Interviewer: The target is salivary secreted peptide from Stomoxys calcitrans: MRSLLFFAMMATLATVALSRSGFWGHRESGDTLIYSKDIQVSAKTDKIVTKKVSYDPWFSRPRITAVVVTDNFKDSYGAEPTLLRGGVGQKYVNILLTGQMSKGIDSTVKIYGKK

The starting nanobody, numbered sequentially like the target, is: QVQLVESGGGSVQPGGSLRLSCVVSGYTILGFAIGWFRQVPGKGLEWVSGIYGKDGKTYYADSVKGRFTISQDNAKNTVYLQMNSLKPEDTAMYYCAARDDDDDLPFRRVYWGKGTQVTVSS

Backbone model:
Amino acid sequence: MRSLLFFAMMATLATVALSRSGFWGHRESGDTLIYSKDIQVSAKTDKIVTKKVSYDPWFSRPRITAVVVTDNFKDSYGAEPTLLRGGVGQKYVNILLTGQMSKGIDSTVKIYGKK
Amino acid sequence: QVQLVESGGGSVQPGGSLRLSCVVSGYTILGFAIGWFRQVPGKGLEWVSGIYGKDGKTYYADSVKGRFTISQDNAKNTVYLQMNSLKPEDTAMYYCAARDDDDDLPFRRVYWGKGTQVTVSS
Repeated sequence: MRSLLFFAMMATLATVALSRSGFWGHRESGDTLIYSKDIQVSAKTDKIVTKKVSYDPWFSRPRITAVVVTDNFKDSYGAEPTLLRGGVGQKYVNILLTGQMSKGIDSTVKIYGKK
Repeated sequence: QVQLVESGGGSVQPGGSLRLSCVVSGYTILGFAIGWFRQVPGKGLEWVSGIYGKDGKTYYADSVKGRFTISQDNAKNTVYLQMNSLKPEDTAMYYCAARDDDDDLPFRRVYWGKGTQVTVSS
């Protein structure tokens, strides 16, 4: 009885940890928004669509303090974000957005950084 | 084939002005980040200024802020560096370079010009 309730709570926490929006790092005093892009990819029947977002500036390369990927769907059909390379503490990041089966992508990627 | 050709270098006295041009062929500057870099013989390459062709946003090294201005002419597919209040320490070979500015590319190639000499001396 206790073990089943414990496993159910752990499964619920794991489900919440797979939310469609993603947040890495934290805002710091003096950081600023250094990148913002709206990503929209049309749904394809019986397919999973993906989109790679690459932030790797050539000029003005501040240290990344936070990466925020907002799922703009109003329901549970949003794309899952994954950091592939770089990220918080680095001067670049590669992000993969993975849509759900037969669903598209509608996300906003924001990156904060500090000189 | 992408090619970058610099021009406008030369000799001037301290306090003088020069305008460098970087003519790009083979691809539109709207798809590039374009920068000016300089090198004194025996020293490393120094970034001077940059512009993103897509939105025209400009960046400057601290050593040239307020004296140098980068700009673009989309009709001529050309990037300029206006250099005012020149100092002897600005003496260098100046190169323009372009990098693909497309988030979707798996890698970003950099294309270099052959350089134009700037000499600031009495």

Designer: All structures and binding outcomes here are computed, not measured.

Interviewer: Suppose the binder takes A33->Y, Y59->F and D104->W. What happens to binding?

Designer: It would probably weaken, so the starting design remains the reference. There, CDR1's A33 rests on target W58, CDR2's Y59 on target F59 and S60, and CDR3's D104 forms a salt bridge with target K51. The variant has no reliable pose; tyrosine may crowd alanine's space.

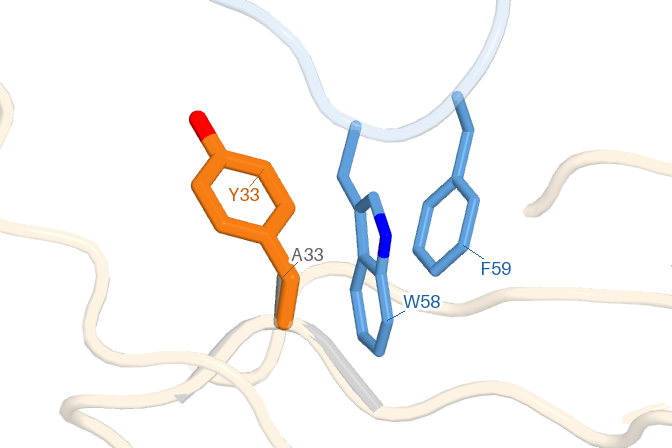
A33->Y overlaid on the reference pose near target W58 and F59, with old side chains gray, new orange and target blue. Dashes in these pictures mark polar contacts in a single prediction; the description keeps to bonds found in a majority of the models.

Interviewer: What do I34->L and G50->L do to the strength of the complex?

Designer: They are predicted to weaken it. Binder I34 and G50 only graze the target's aromatic loop, yet the placement becomes uncertain. The contacts don't explain why.

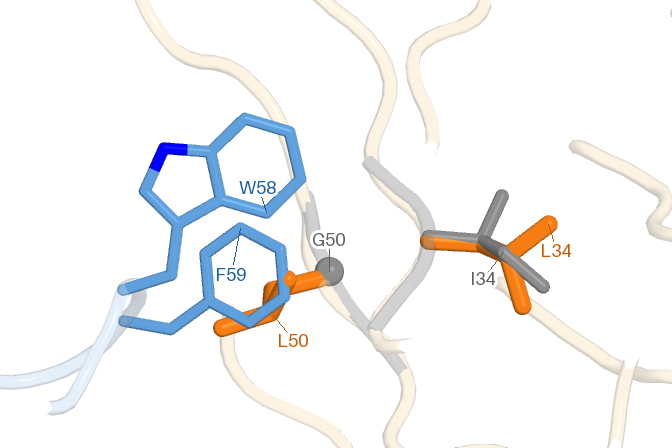
I34->L and G50->L overlaid near target W58 and F59.

Interviewer: Does the binder bind better with G35->F, G50->V and R108->S?

Designer: No, worse in the prediction, with no dependable pose. Two glycines beside target F59 gain bulk, and serine may be too short to replace binder R108's hydrogen bond to the target's D56 backbone.

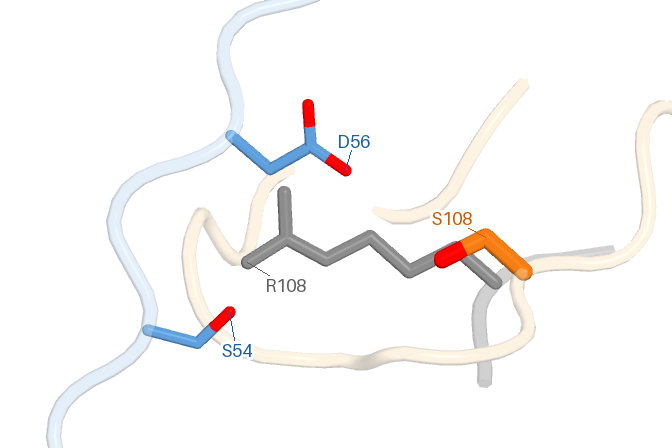
R108->S overlaid near target S54 and D56.

Interviewer: Do G35->I and D104->N favour or disfavour binding?

Designer: They disfavour predicted binding and leave the pose unresolved. Isoleucine may crowd target W58 and F59, while asparagine removes the charge that paired with target K51.

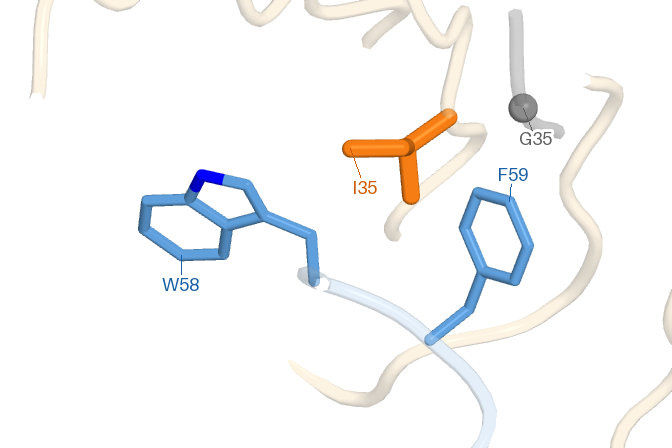
G35->I beside target W58 and F59.

Interviewer: Would I34->V and D104->S compromise the binder's hold?

Designer: Unlikely; the hold would probably tighten, and this becomes the reference. V34 brushes target W58 and F59 as isoleucine did. S104 gives up the salt bridge to target K51, while binder D103 gains packing against target K37. That bridge seems dispensable, though neither mutation can be credited alone.

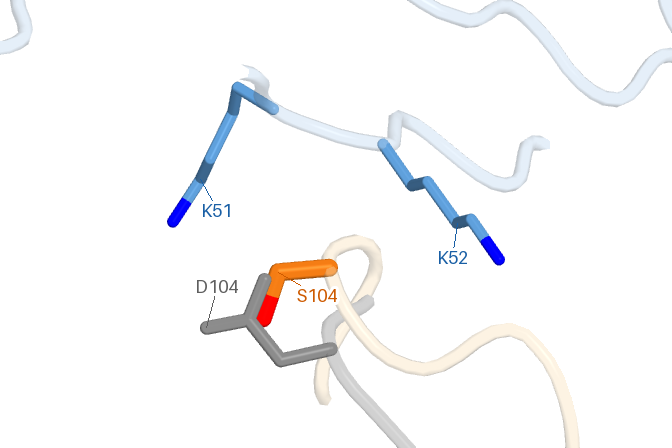
D104->S beside target K51 and K52.

Interviewer: Should I expect G50->V and D103->M to boost binding?

Designer: No, expect a steep decline, with no trustworthy pose. Binder D103 forms a salt bridge with target K37 and hydrogen bonds with Y35 and, backbone to backbone, S54. Methionine cannot supply those polar side-chain interactions, though the valine may also contribute.

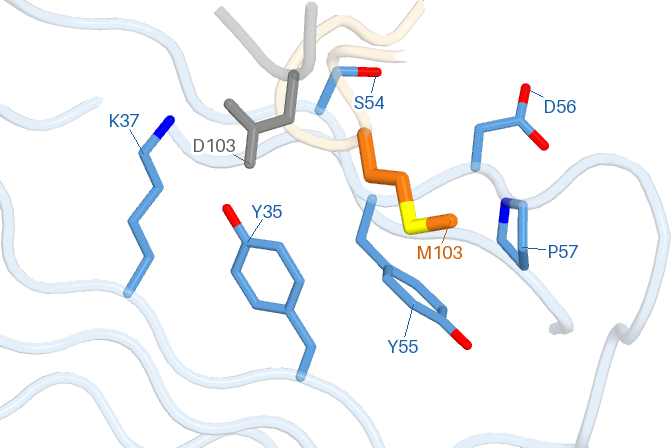
D103->M overlaid near target Y35, K37 and S54 to P57.

Interviewer: Suppose we introduce A33->T and Y59->L. What follows?

Designer: Binding would probably weaken sharply, and no clear pose emerges. Both binder residues lie against target F59. Branched threonine may fit poorly, and leucine lacks tyrosine's flat packing surface.

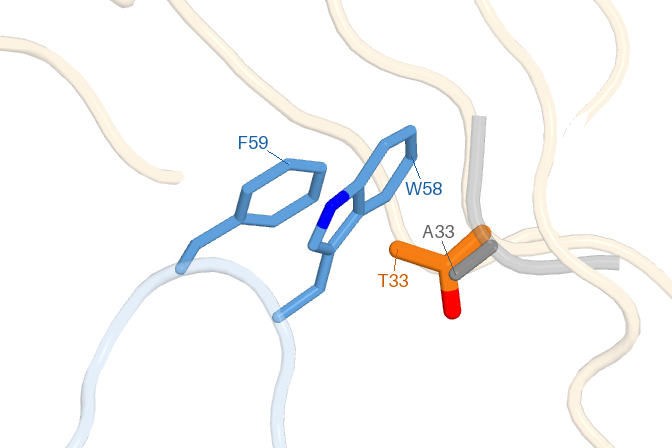
A33->T beside target W58 and F59.

Interviewer: What do V34->W and Y52->F do to the complex?

Designer: They greatly weaken it in the prediction, leaving its arrangement uncertain. Binder Y52 packs against target F59 and hydrogen bonds to the W58 backbone. Phenylalanine lacks that hydroxyl, and tryptophan may be too large for position 34.

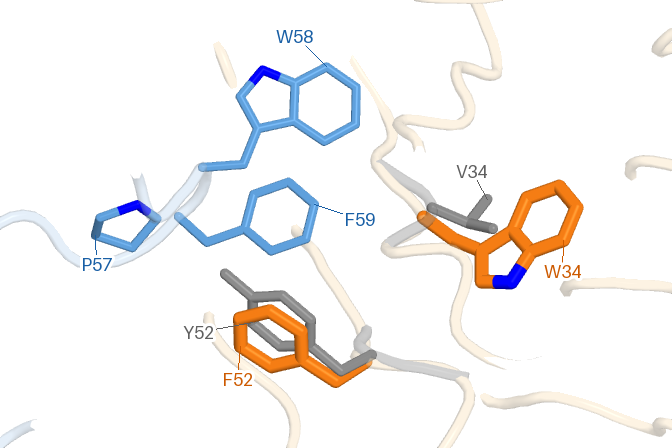
Y52->F and V34->W overlaid near target P57, W58 and F59.

Interviewer: Is binding better with A33->S and P106->Y?

Designer: Yes, far better as modelled, making this the reference. Binder P106 rested only on target K52; Y106 packs against K52, S54, L84 and N94 and hydrogen bonds to the I95 backbone. A long ring with a polar tip plausibly suits this strand surface. S33 also adds packing on target W58, and binder R108 regains its bond to the D56 backbone.

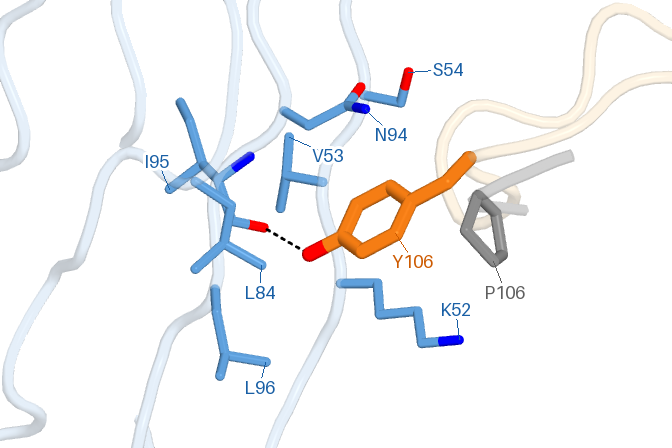
P106->Y among target K52, S54, L84, N94 and I95.

Interviewer: Do S33->M, A98->P and S104->R favour binding?

Designer: They strongly disfavour it, the prediction says, and the pose becomes doubtful. Methionine may crowd target W58 and F59, proline may distort the base of CDR3, and arginine brings positive charge near target K51 and K52.

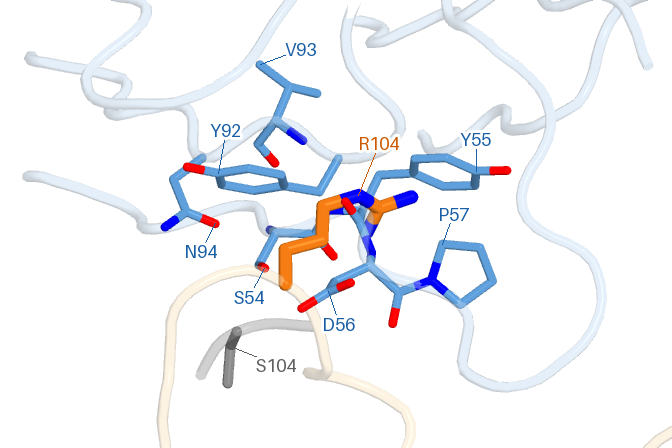
S104->R overlaid near target S54 to P57 and Y92 to N94.

Interviewer: Would G50->V, Y52->Q and Y59->V compromise the hold?

Designer: Yes, that is likely. V50 gains packing on target F59, but Q52 hardly reaches it and loses tyrosine's bonds to the W58 and F59 backbone. V59 keeps F59 but loses S60. Binder S33 also loses F59, and R108 its D56 bond. Valine's new contact apparently cannot offset these losses.

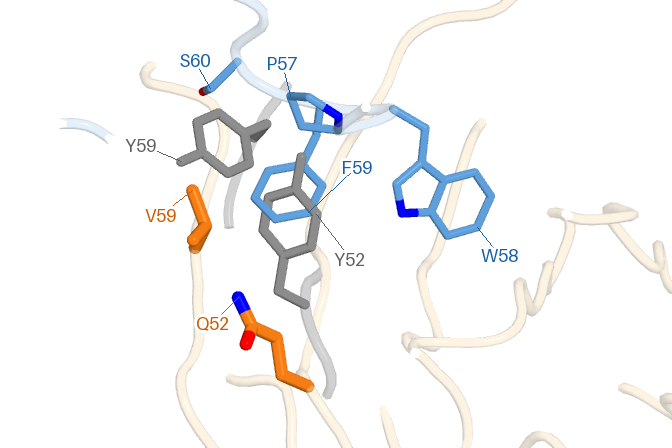
Y52->Q and Y59->V beside target P57, W58, F59 and S60.

Interviewer: Should I expect a boost from D103->E, L105->A and Y106->P?

Designer: No, expect a large decline and no settled pose. Binder L105 only skims target S54, so its neighbours are likelier causes. Glutamate's extra length may misalign the bonds to target Y35 and K37, and proline removes tyrosine's broad contact.

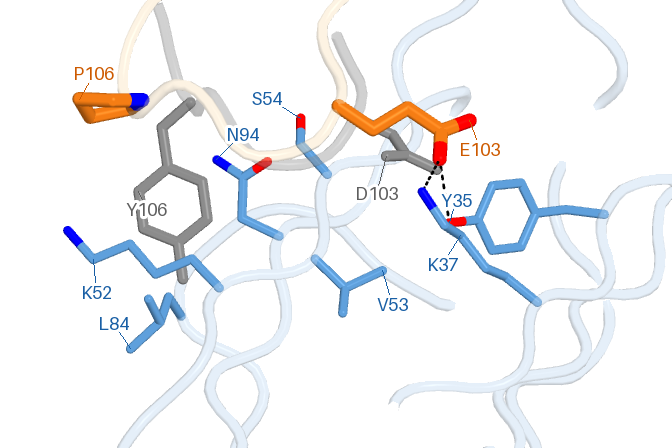
D103->E and Y106->P near target Y35, K37, K52, S54, L84 and N94.

Interviewer: Suppose the mutations are S33->A, V34->I and Y106->P. What happens?

Designer: Binding would probably fall considerably, with no reliable placement. All three restore starting residues. The first two are small changes beside target F59, so I suspect the loss of tyrosine's packing and its bond to target I95.

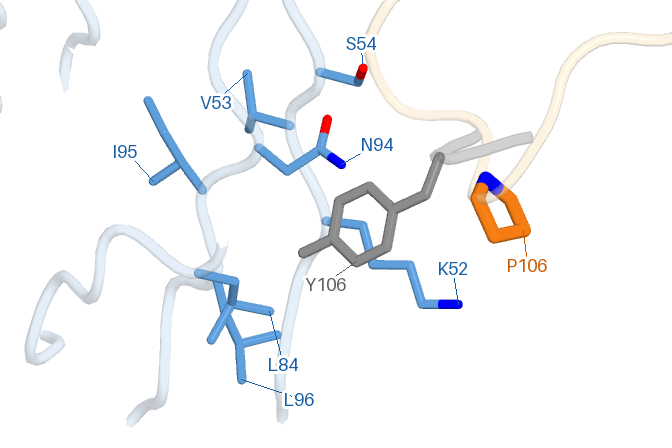
Y106->P overlaid near target K52, S54, L84, N94 and I95.

Interviewer: What do V34->A and G35->R do to the complex's strength?

Designer: They cut its predicted strength sharply. Where glycine scarcely touched, R35 packs against target W58 and F59 and bonds to the W58 backbone. But framework residues F37 and W47 lose their packing on those rings, and binder Y52 loses its W58 bond. Arginine seems to displace better partners.

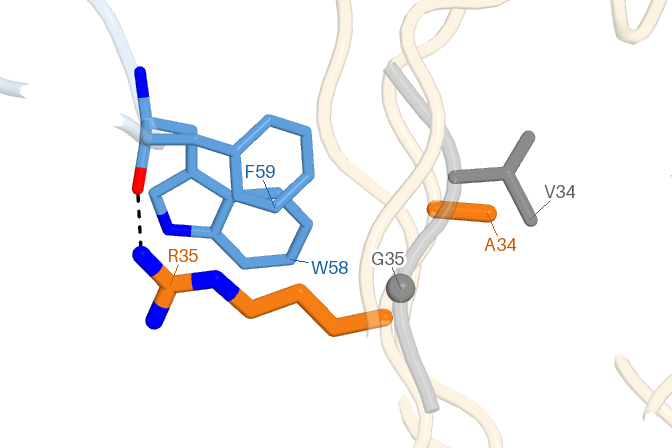
G35->R and V34->A beside target W58 and F59.

Interviewer: Does the binder do better with S33->A, G53->P and V110->A?

Designer: Yes, predicted binding improves, and this becomes the reference. A33 packs against target W58 and F59 as serine did, and position 53 still has no stable contact. A110 loses valine's packing on W58, and binder R108 its D56 bond. The contacts don't explain the gain; proline might stiffen CDR2.

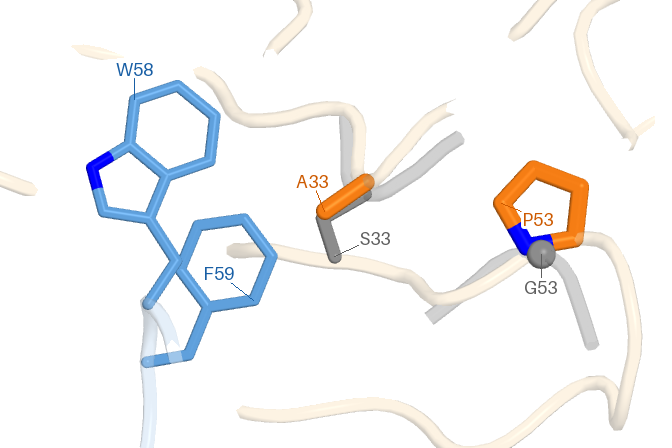
S33->A and G53->P near target W58 and F59.

Interviewer: Are Y59->N, A97->K and Y106->K favourable or unfavourable?

Designer: Strongly unfavourable for predicted binding, with no convincing pose. Both tyrosine contact surfaces go. Lysine may also crowd target W58, where binder A97 packs, and at 106 it may repel target K52.

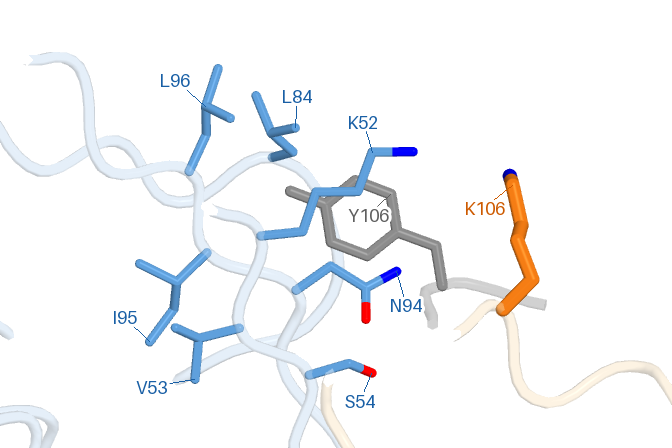
Y106->K overlaid near target K52, S54, L84, N94 and I95.

Interviewer: Would V34->I and Y106->P loosen the hold?

Designer: Yes, probably by a lot. I34 grazes target F59 just as valine does, whereas P106 keeps none of tyrosine's contacts with the target strands. That points to Y106, although it is not changed alone.

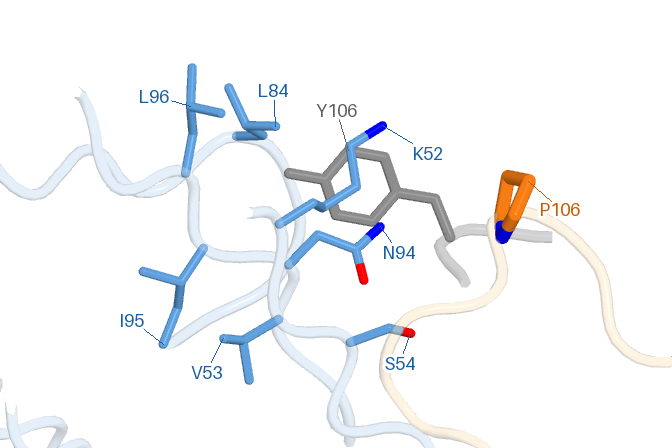
Y106->P beside target K52, S54, L84, N94 and I95.

Interviewer: Which design is best overall?

Designer: The reference carrying I34->V, G53->P, D104->S, P106->Y and V110->A. It has a confidently modelled interface and is predicted to bind far better than the start.

Its sequence is: QVQLVESGGGSVQPGGSLRLSCVVSGYTILGFAVGWFRQVPGKGLEWVSGIYPKDGKTYYADSVKGRFTISQDNAKNTVYLQMNSLKPEDTAMYYCAARDDDDSLYFRRAYWGKGTQVTVSS

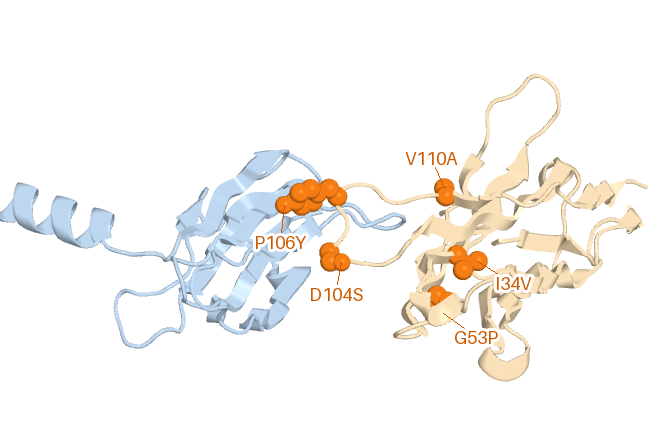
The final complex, target pale blue and binder pale orange, with side chains that differ from the start as orange spheres.

Interviewer: What does this target want from a binder?

Designer: The predictions favour an aromatic cradle for target W58 and F59, built from binder F37, W47, Y52 and Y59, with small residues at 33, 35, 50 and 97 leaving room. Y52's hydroxyl and binder R99 hold that loop's backbone.

Along the target's strands, they favour aspartate at binder 103 for Y35 and K37, and tyrosine at 106 reaching from K52 to L84, N94 and I95. Binder L105's backbone and R108 add hydrogen bonds to target S54, while position 104 needs no salt bridge.

They argue against bulk inside the cradle, replacing the contacting tyrosines and, more tentatively, positive charge near the target's lysines. Since mutations always come in groups here, each preference is an inference.